Target, an Hpt domain-containing protein from Neolewinella agarilytica (possibly a single domain of it): MASGDLSFKQELIDVYLRDLTQMKRQLSKAFSERDFVSLKRVFHTLKSNAKVLGSDSLSALCLVLEKASEGKDLKRVASLLPEFSSQVKMHERDLKKSIKGLS

Starting antibody Fv, heavy and light variable domains: VH: QVQLQQSGPEDVKPGASVKISCKASGYSETDELPEWNWVKQSPGKGLEWLAHITDEGFNSYNPSLKSRATLTVDKSSSTVYLELRSLTSEDSSVYYCAREDYDPDDENRQYWGQGTTVTVSS VL: DIVMTQTPSSLPVSLGDQASISCRSSQSLVNSDGNNLLEWYLQKPGQSPKLLIYKASTRASGVPDRFSGSGSGTDFTLKISRVEAEDLGIYYCFQRFGSSKTFGAGTKLELK

The two are predicted to dock like this:
């Protein structure tokens, strides 16, 4: 593959990493507001994106968090946040490594 | 009854850093999922929200802080800290901490500290 | 940032008067649950702020029923049906819808 293809893939991953940052901000806002509709929506989006981008474990956790949000169970959401934070950090690290491995 | 106690007044020079503490004491029947907020009040002026942090690690900062602030929580002591770096005279203010607890019956319970005066002078 | 425009800046009253304070936001404060994320605070001289109203119209615990909040979207009003001496101070509206939370500039409720 040409160097232009590597640059394009890097741009796509950089966009997604920025989207992750925004989704974390959206989760902080929604959690603070007890906004379960927004919590459910962000976890739903992350579930899909994580699956496509190779993190089945993060995707599975987001499904649980989506269901807890739908059930308006803030305590359950809160109890899962430490694992969610760890899984997001690992997902970000893996994506950054995939770019570095290509260069 | 939950009470918030803030650390004492700070007199510092420009360019220094300060770290203000806010400690919760007493019992709360709804002491669950606390959210801590910091609010600034400059002399003769209104209120400005600065930042929040939760025990779950969610935080958000007012962009006006220009990345000069860090909030931390010590869950074991029920204490939140605000660190402000690279202080200028514009940072001379009273700083309030406030805490909200989650109540599933939708009752909004808030507790406010007494305020901490920070004076930045040459 | 969501701009909160609060009027008037000063509101002179006599005790027993009705008082009305307006707050307008630069964008809707209605969240995904349909709640208006607008609060009203009172700060008396030498004291910390105290929550009066949350979700635009719900009184906080212990707040007298002479205080009422109304409005939706971008336009909000705090009313005091009969002003008492303990009501004097500075009133702030506050939005918690945006990524940064924002206070209005304040309204000083004071005796004529």
């Amino acid at each position: 593959m040409a160097s232009g293809d590597l640059s394009f893939k890097q741009e796509l991953i950089d966009v997604y990493l920025r989207d992750l940052t925004q989704m974390k901000r959206q989760l902080s806002k929604a959690f603070s507001e007890r906004d379960f509709v927004s919590l459910k929506r962000v976890f739903h989006t992350l579930k899909s994106n994580a699956k496509v981008l190779g993190s089945d474990s993060l995707s599975a956790l987001c499904l649980v968090l989506e269901k807890a949000s739908e059930g308006k169970d803030l305590k359950r959401v809160a109890s899962l946040l430490p694992e969610f934070s760890s899984q997001v950090k690992m997902h970000e690290r893996d994506l950054k490594k995939s770019i570095k491995g290509l260069s | 009854q939950v009470q918030l106690q803030q650390s004492g007044p700070e007199d510092v020079k420009p360019g220094a850093s300060v770290k203000i503490s806010c400690k919760a004491s007493g019992y709360s029947e709804t002491d669950e999922l606390p959210e801590w907020n910091w609010v600034k009040q400059s002399p003769g002026k209104g209120l400005e929200w600065l930042a929040h942090i939760t025990d779950e690690g969610f935080n958000s900062y007012n962009p006006s802080l220009k990345s000069r602030a860090t909030l931390t929580v010590d869950k074991s002591s029920s204490t939140v800290y605000l660190e402000l770096r690279s202080l200028t005279s514009e940072d001379s203010s009273v700083y309030y901490c406030a805490r909200e607890d989650y109540d599933p019956d939708d009752e909004n319970r808030q507790y406010w500290g007494q305020g901490t005066t920070v004076t930045v002078s040459s | 940032d969501i701009v909160m425009t609060q009027t008037p800046s000063s509101l002179p009253v006599s005790l027993g008067d009705q008082a009305s304070i307006s707050c307008r936001s630069s964008q809707s404060l209605v969240n995904s649950d349909g709640n208006n994320l607008l609060e009203w605070y009172l700060q008396k001289p030498g004291q910390s702020p105290k929550l009066l109203i949350y979700k635009a119209s719900t009184r906080a615990s212990g707040v007298p029923d002479r205080f009422s909040g109304s409005g939706s979207g971008t336009d909000f009003t705090l009313k005091i049906s009969r002003v008492e001496a303990e009501d004097l101070g500075i009133y702030y509206c506050f939005q918690r819808f945006g990524s940064s939370k924002t206070f209005g500039a304040g309204t000083k409720l004071e005796l004529k």

The site is mostly helical. It covers target residues between Q22 and R41, including a short loop at R34 and D35, and a second stretch from K72 to L81. At the start, the heavy chain covers the target's hydrophobic L27, F31, L74 and L81, while the light chain meets K29, E33, D35, V37 and S38. Residues are numbered sequentially along each chain.

Nothing here is measured: the structures are predictions, and each effect on binding is a judgement computed from the modelled interface.

## Trial 1: heavy 33

Heavy L33Y gives a large predicted loss. The leucine in CDR-H1 rests against target L74, K75 and A78, whereas the tyrosine variant cannot be placed reliably on the target. A long, rigid ring may fit this spot less well than a compact aliphatic side chain. The starting design remains the baseline.

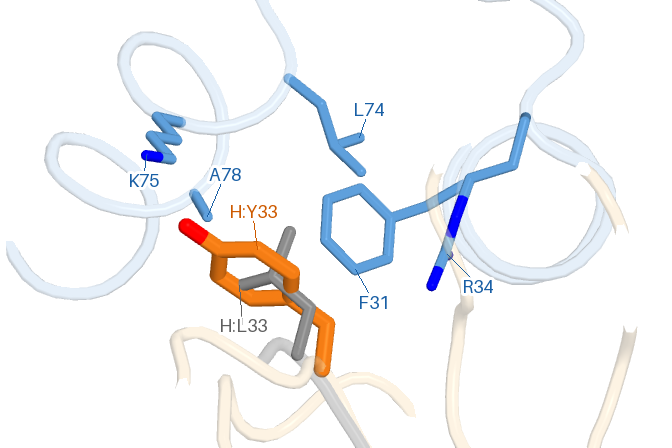
Heavy L33Y near target F31, R34, L74, K75 and A78, with the old side chain in gray, the new one in orange and target residues in blue. In every panel, a dashed line is a polar contact in that particular model; only those that persist from model to model count as bonds in the text.

## Trial 2: heavy 101 and 102

With heavy D101N + heavy Y102K, predicted affinity decreases. In the baseline CDR-H3, D101 only grazes target R34, while Y102 lies against R34 and L74. The variant's binding position is uncertain. Removing an acid and adding a base near an arginine could be unfavorable, as could losing the ring, but the two replacements cannot be separated. Both are dropped.

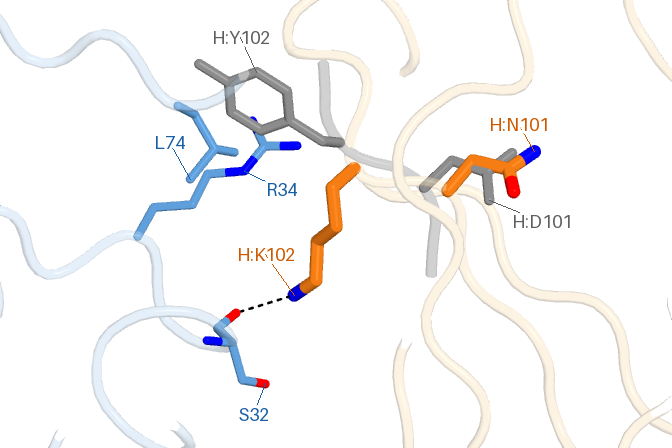
Heavy D101N + heavy Y102K beside target S32, R34 and L74.

## Trial 3: light 97

Light F97Y leaves predicted binding essentially unchanged. Both residues make a backbone hydrogen bond with target K29, and the added hydroxyl finds no partner on the target. The baseline keeps phenylalanine.

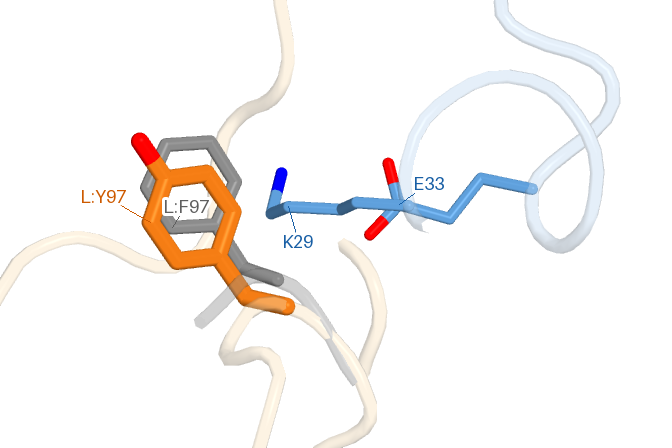
Light F97Y near target K29 and E33.

## Trial 4: light 97 and 99

Light F97R + light S99Y is predicted to be advantageous, and becomes the baseline. Light R97 keeps the backbone hydrogen bond with target K29 and adds a salt bridge to target E33, although it also brings positive charge close to K29. Light S99 has no stable contact, but tyrosine reaches target R25, whose long side chain offers a good surface for a ring. Either new interaction, or both, could account for the gain.

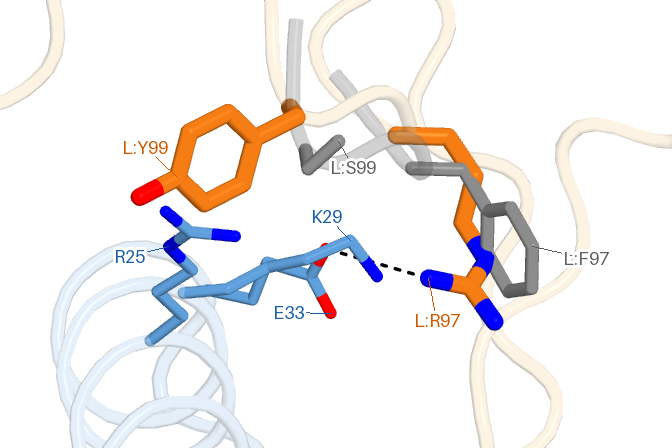
Light F97R + light S99Y with target R25, K29 and E33.

## Trial 5: heavy 102 and light 98

For heavy Y102E + light G98K, predicted binding is sharply reduced. No dependable complex emerges, so any explanation rests on the old contacts. Glutamate removes the ring lying on target R34 and L74, and lysine adds bulk and positive charge where glycine just brushes target K29. Neither replacement is kept.

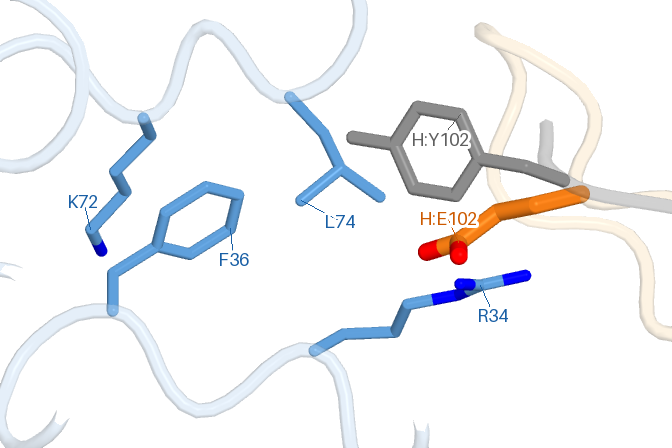
Heavy Y102E, laid onto the earlier design's pose, with target R34, F36, K72 and L74.

## Trial 6: heavy 102

Heavy Y102W is predicted to be tolerated, with no clear gain. Tryptophan sits against target R34 and L74 just as tyrosine does, suggesting that either aromatic face can serve here. Tyrosine stays in the baseline.

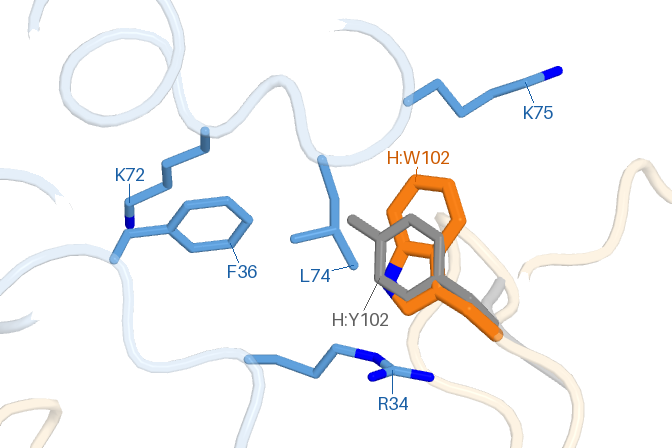
Heavy Y102W among target R34, F36, K72, L74 and K75.

## Trial 7: heavy 32

Predicted affinity increases with heavy E32R, which is carried forward. Neither side chain makes a lasting contact with the target. The visible changes are in the other chain, where light N31 now leans on target D35 and light D33 hydrogen bonds to the backbone of target V37. The effect may be indirect, and the local contacts do not explain it.

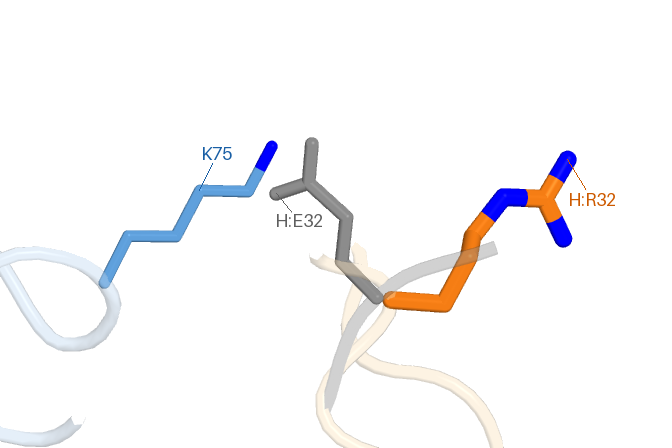
Heavy E32R shown with target K75.

## Trial 8: heavy 101 and light 99

Heavy D101N + light Y99W brings a large predicted loss, and the baseline stands. Heavy N101 gains a backbone hydrogen bond with target R34, and light W99 covers target R25 and K29 as the tyrosine does. Elsewhere the interface shifts: heavy H52 hydrogen bonds to target S28, heavy E56 trades target A78 for P82, and light N31 and S32 lose contacts with target D35. New contacts evidently do not guarantee a better prediction, and which replacement is responsible is unclear.

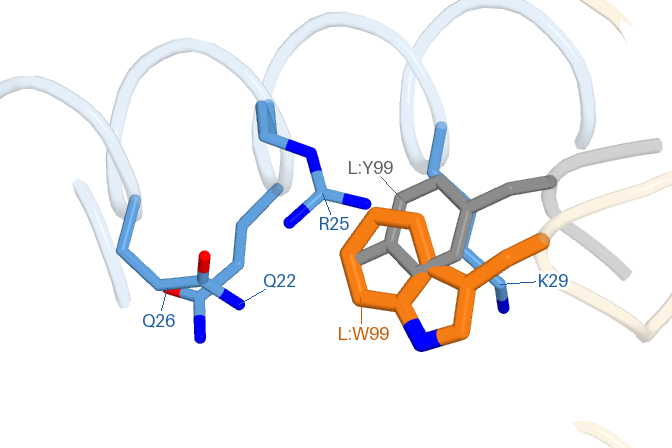
Light Y99W against target Q22, R25, Q26 and K29.

## Trial 9: light 37

Light L37I is predicted to be damaging and is discarded. Leucine touches target E33, while isoleucine, which branches closer to the backbone, does not hold that contact. Light D33 also comes off target D35, and light R96 loses a hydrogen bond to the backbone of target S32. Side-chain shape seems to matter here even at equal size.

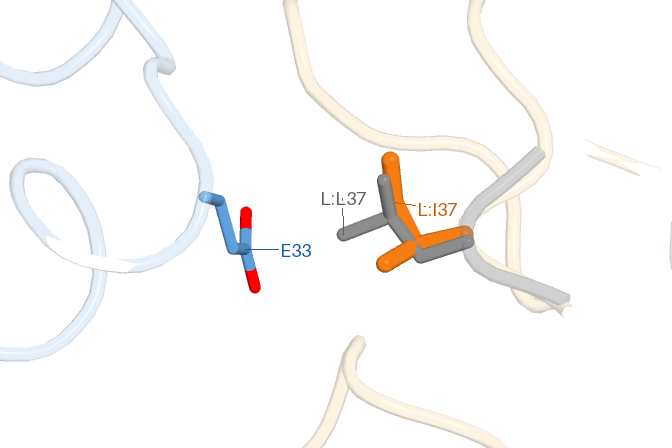
Light L37I next to target E33.

## Trial 10: light 99

Light Y99L reduces predicted binding, so tyrosine is retained. Leucine still meets target R25 and K29, though light N31 loses its contact with target D35. A flat ring may suit these long basic side chains better than an aliphatic group does. This single replacement supports a contribution from the tyrosine introduced in trial 4.

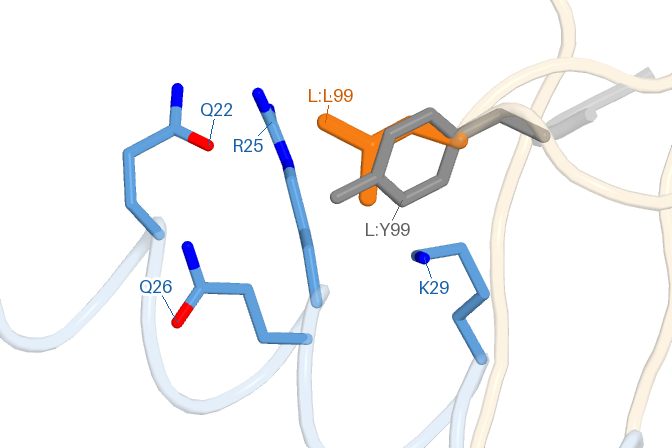
Light Y99L with target Q22, R25, Q26 and K29.

## Trial 11: heavy 33

Heavy L33Y, now made on the current baseline, again gives a large predicted loss. This time the complex can be modelled: tyrosine keeps the contacts with target L74, K75 and A78 and adds a backbone hydrogen bond with target R34. However, light N31, S32 and D33 all lose contacts with target D35. The bigger residue may shift how the whole Fv sits. Leucine stays.

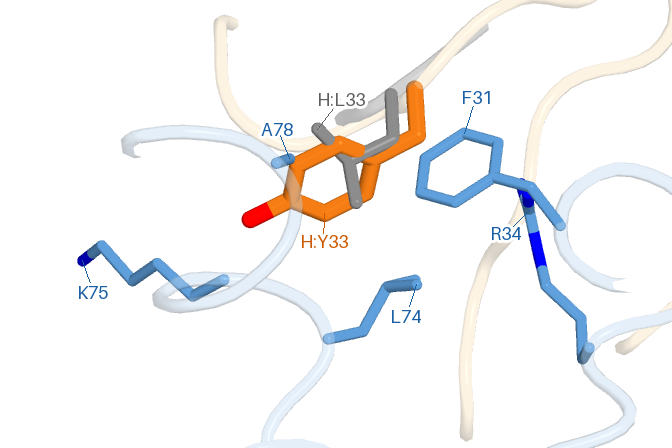
Heavy L33Y among target F31, R34, L74, K75 and A78.

## Trial 12: heavy 52 and 102

Heavy H52I + heavy Y102E is predicted to be severely damaging and is not adopted. In the baseline, heavy H52 is at the edge of target S32, and heavy Y102 lies on target R34, L74 and K75. The variant has no well-defined placement. Every charged replacement at heavy 102 has come with this result, which hints that the ring matters, though each was paired with another change.

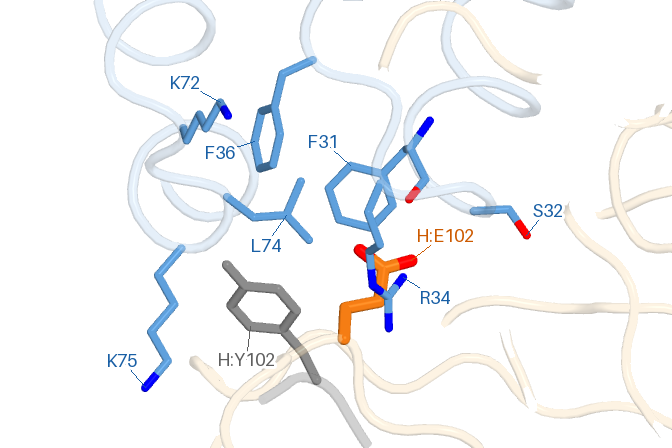
Heavy Y102E, overlaid on the earlier design's pose, with target F31, S32, R34, F36, K72, L74 and K75.

## Trial 13: heavy 56 and light 97

Predicted affinity falls steeply with heavy E56Y + light R97A, leaving the baseline as it is. Heavy Y56 still touches target F31 and L81 but loses A78. Light A97 keeps the backbone hydrogen bond with target K29 and removes the nearby like charge, yet gives up the salt bridge to target E33. Heavy E35 also switches from target S32 to R34. Either replacement could be behind the loss.

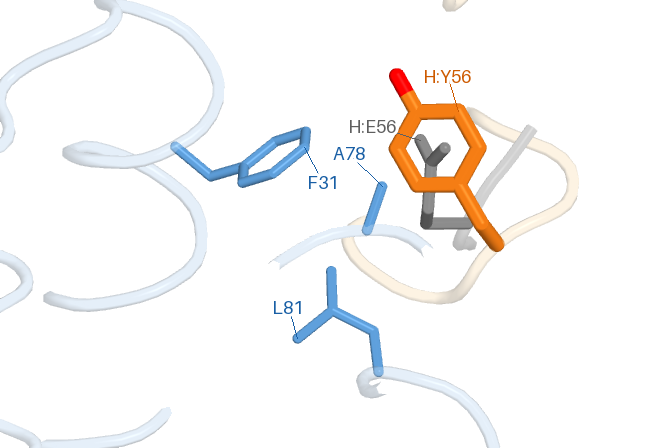
Heavy E56Y beside target F31, A78 and L81.

## Trial 14: light 31 and 32

Light N31V + light S32L leads to a large predicted loss and is dropped. In the baseline, light N31 rests on target D35, while light S32 touches target V37 and hydrogen bonds with D35 and S38. The variant's position on the target is unresolved. Hydrophobic side chains probably suit this largely polar edge poorly, since they cannot offer hydrogen bonds.

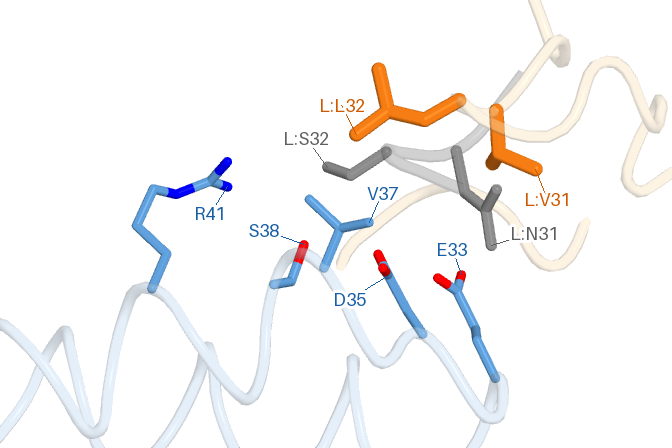
Light N31V + light S32L near target E33, D35, V37, S38 and R41.

## Trial 15: heavy 59

With heavy N59D, predicted binding is about the same. A glancing contact with target S28 becomes a backbone hydrogen bond, and light R96 gains a hydrogen bond to target S32, while light N31 leaves target D35. These changes bring no clear net benefit, and the baseline keeps asparagine.

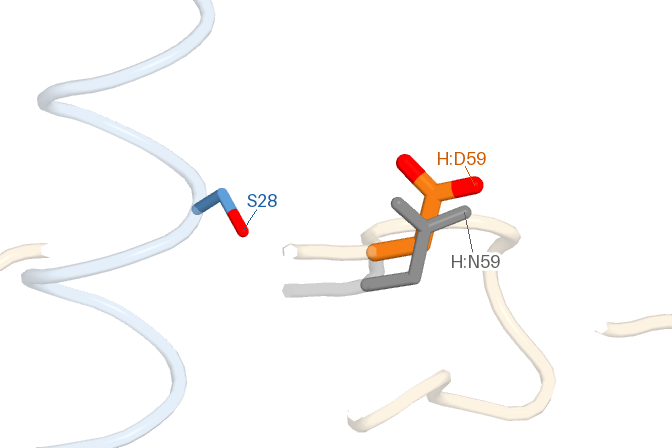
Heavy N59D next to target S28.

## Trial 16: heavy 35 and 60

Heavy E35V + heavy S60D produces a predicted gain and becomes the baseline. Valine replaces a hydrogen bond to target S32 with close packing, and heavy D60 forms a salt bridge to target R25 where serine has no stable partner. Heavy H52 also settles against target S32, and heavy L33 and E100 gain backbone hydrogen bonds with target R34. Light N31 and S32 give up some contacts around target D35 and V37. A closer heavy-chain fit and the new charge pair are both plausible causes, and neither is tested alone.

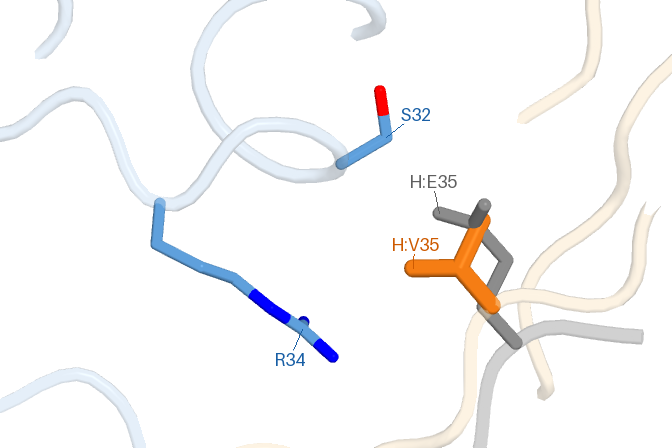
Heavy E35V with target S32 and R34.

## Trial 17: heavy 102 and light 96

Heavy Y102W + light R96K strongly reduces predicted binding and is not kept. Tryptophan holds target R34 and L74 but misses F36, which tyrosine now reaches. Light R96 has a salt bridge to target E33 and a backbone hydrogen bond with target K29, whereas lysine hardly meets either. A new salt bridge from heavy D31 to target K75 does not compensate. Since heavy Y102W alone is tolerated in trial 6, the lysine is the likelier cause, although the baseline has changed since then.

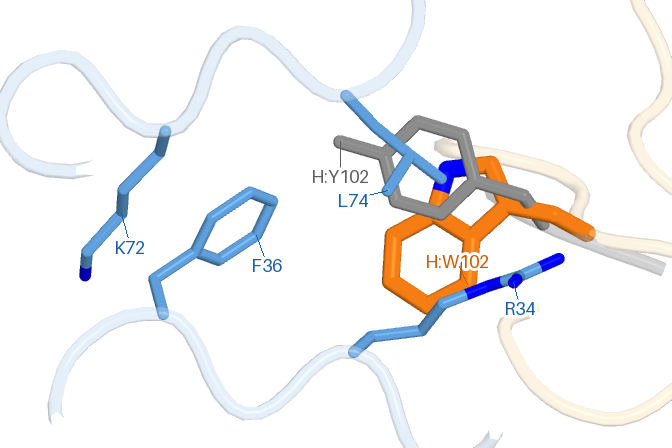
Heavy Y102W near target R34, F36, K72 and L74.

## The best design

The best design is the baseline from trial 16, carrying heavy E32R + E35V + S60D and light F97R + S99Y. Its predicted binding is far better than the starting design's, and its interface is modelled with confidence.

Final sequence: VH: QVQLQQSGPEDVKPGASVKISCKASGYSETDRLPVWNWVKQSPGKGLEWLAHITDEGFNDYNPSLKSRATLTVDKSSSTVYLELRSLTSEDSSVYYCAREDYDPDDENRQYWGQGTTVTVSS VL: DIVMTQTPSSLPVSLGDQASISCRSSQSLVNSDGNNLLEWYLQKPGQSPKLLIYKASTRASGVPDRFSGSGSGTDFTLKISRVEAEDLGIYYCFQRRGYSKTFGAGTKLELK

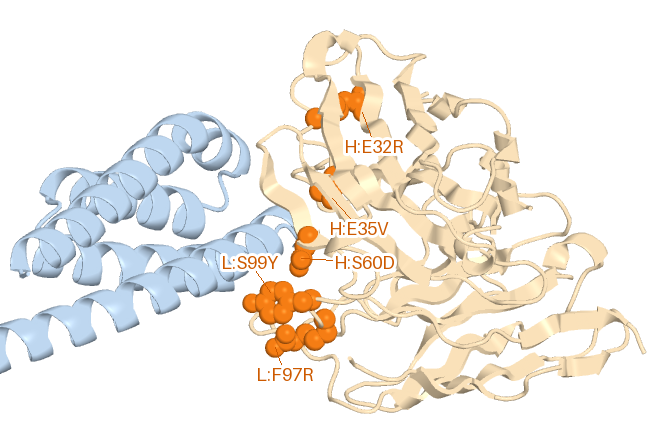
The whole final complex, with the target in pale blue, the binder in pale orange and side chains that differ from the start as orange spheres.

## What this target wants

The predictions favor a heavy chain that covers the target's hydrophobic surface: heavy F58 on L27, F31 and L81, heavy E56 on F31, A78 and L81, and heavy L33 on L74, K75 and A78. They also favor an aromatic ring at heavy 102, against target R34 and L74, and tyrosine at light 99, against target R25 and K29.

Complementary charges accompany this packing. Heavy D60 pairs with target R25, and light R96 and K101 pair with target E33 in the final model, where light R97 no longer shows its earlier salt bridge. Heavy V35, which arrived together with D60, fits against target S32. Small polar residues at light 31 and 32 suit target D35 and S38, and heavy R32 is favored without a direct contact.

The clearest things to avoid, on these predictions, are tyrosine at heavy 33, isoleucine at light 37 and leucine at light 99. Paired replacements also argue, less directly, against a charge at heavy 102, asparagine at heavy 101, lysine at light 96 and hydrophobic residues at light 31 and 32.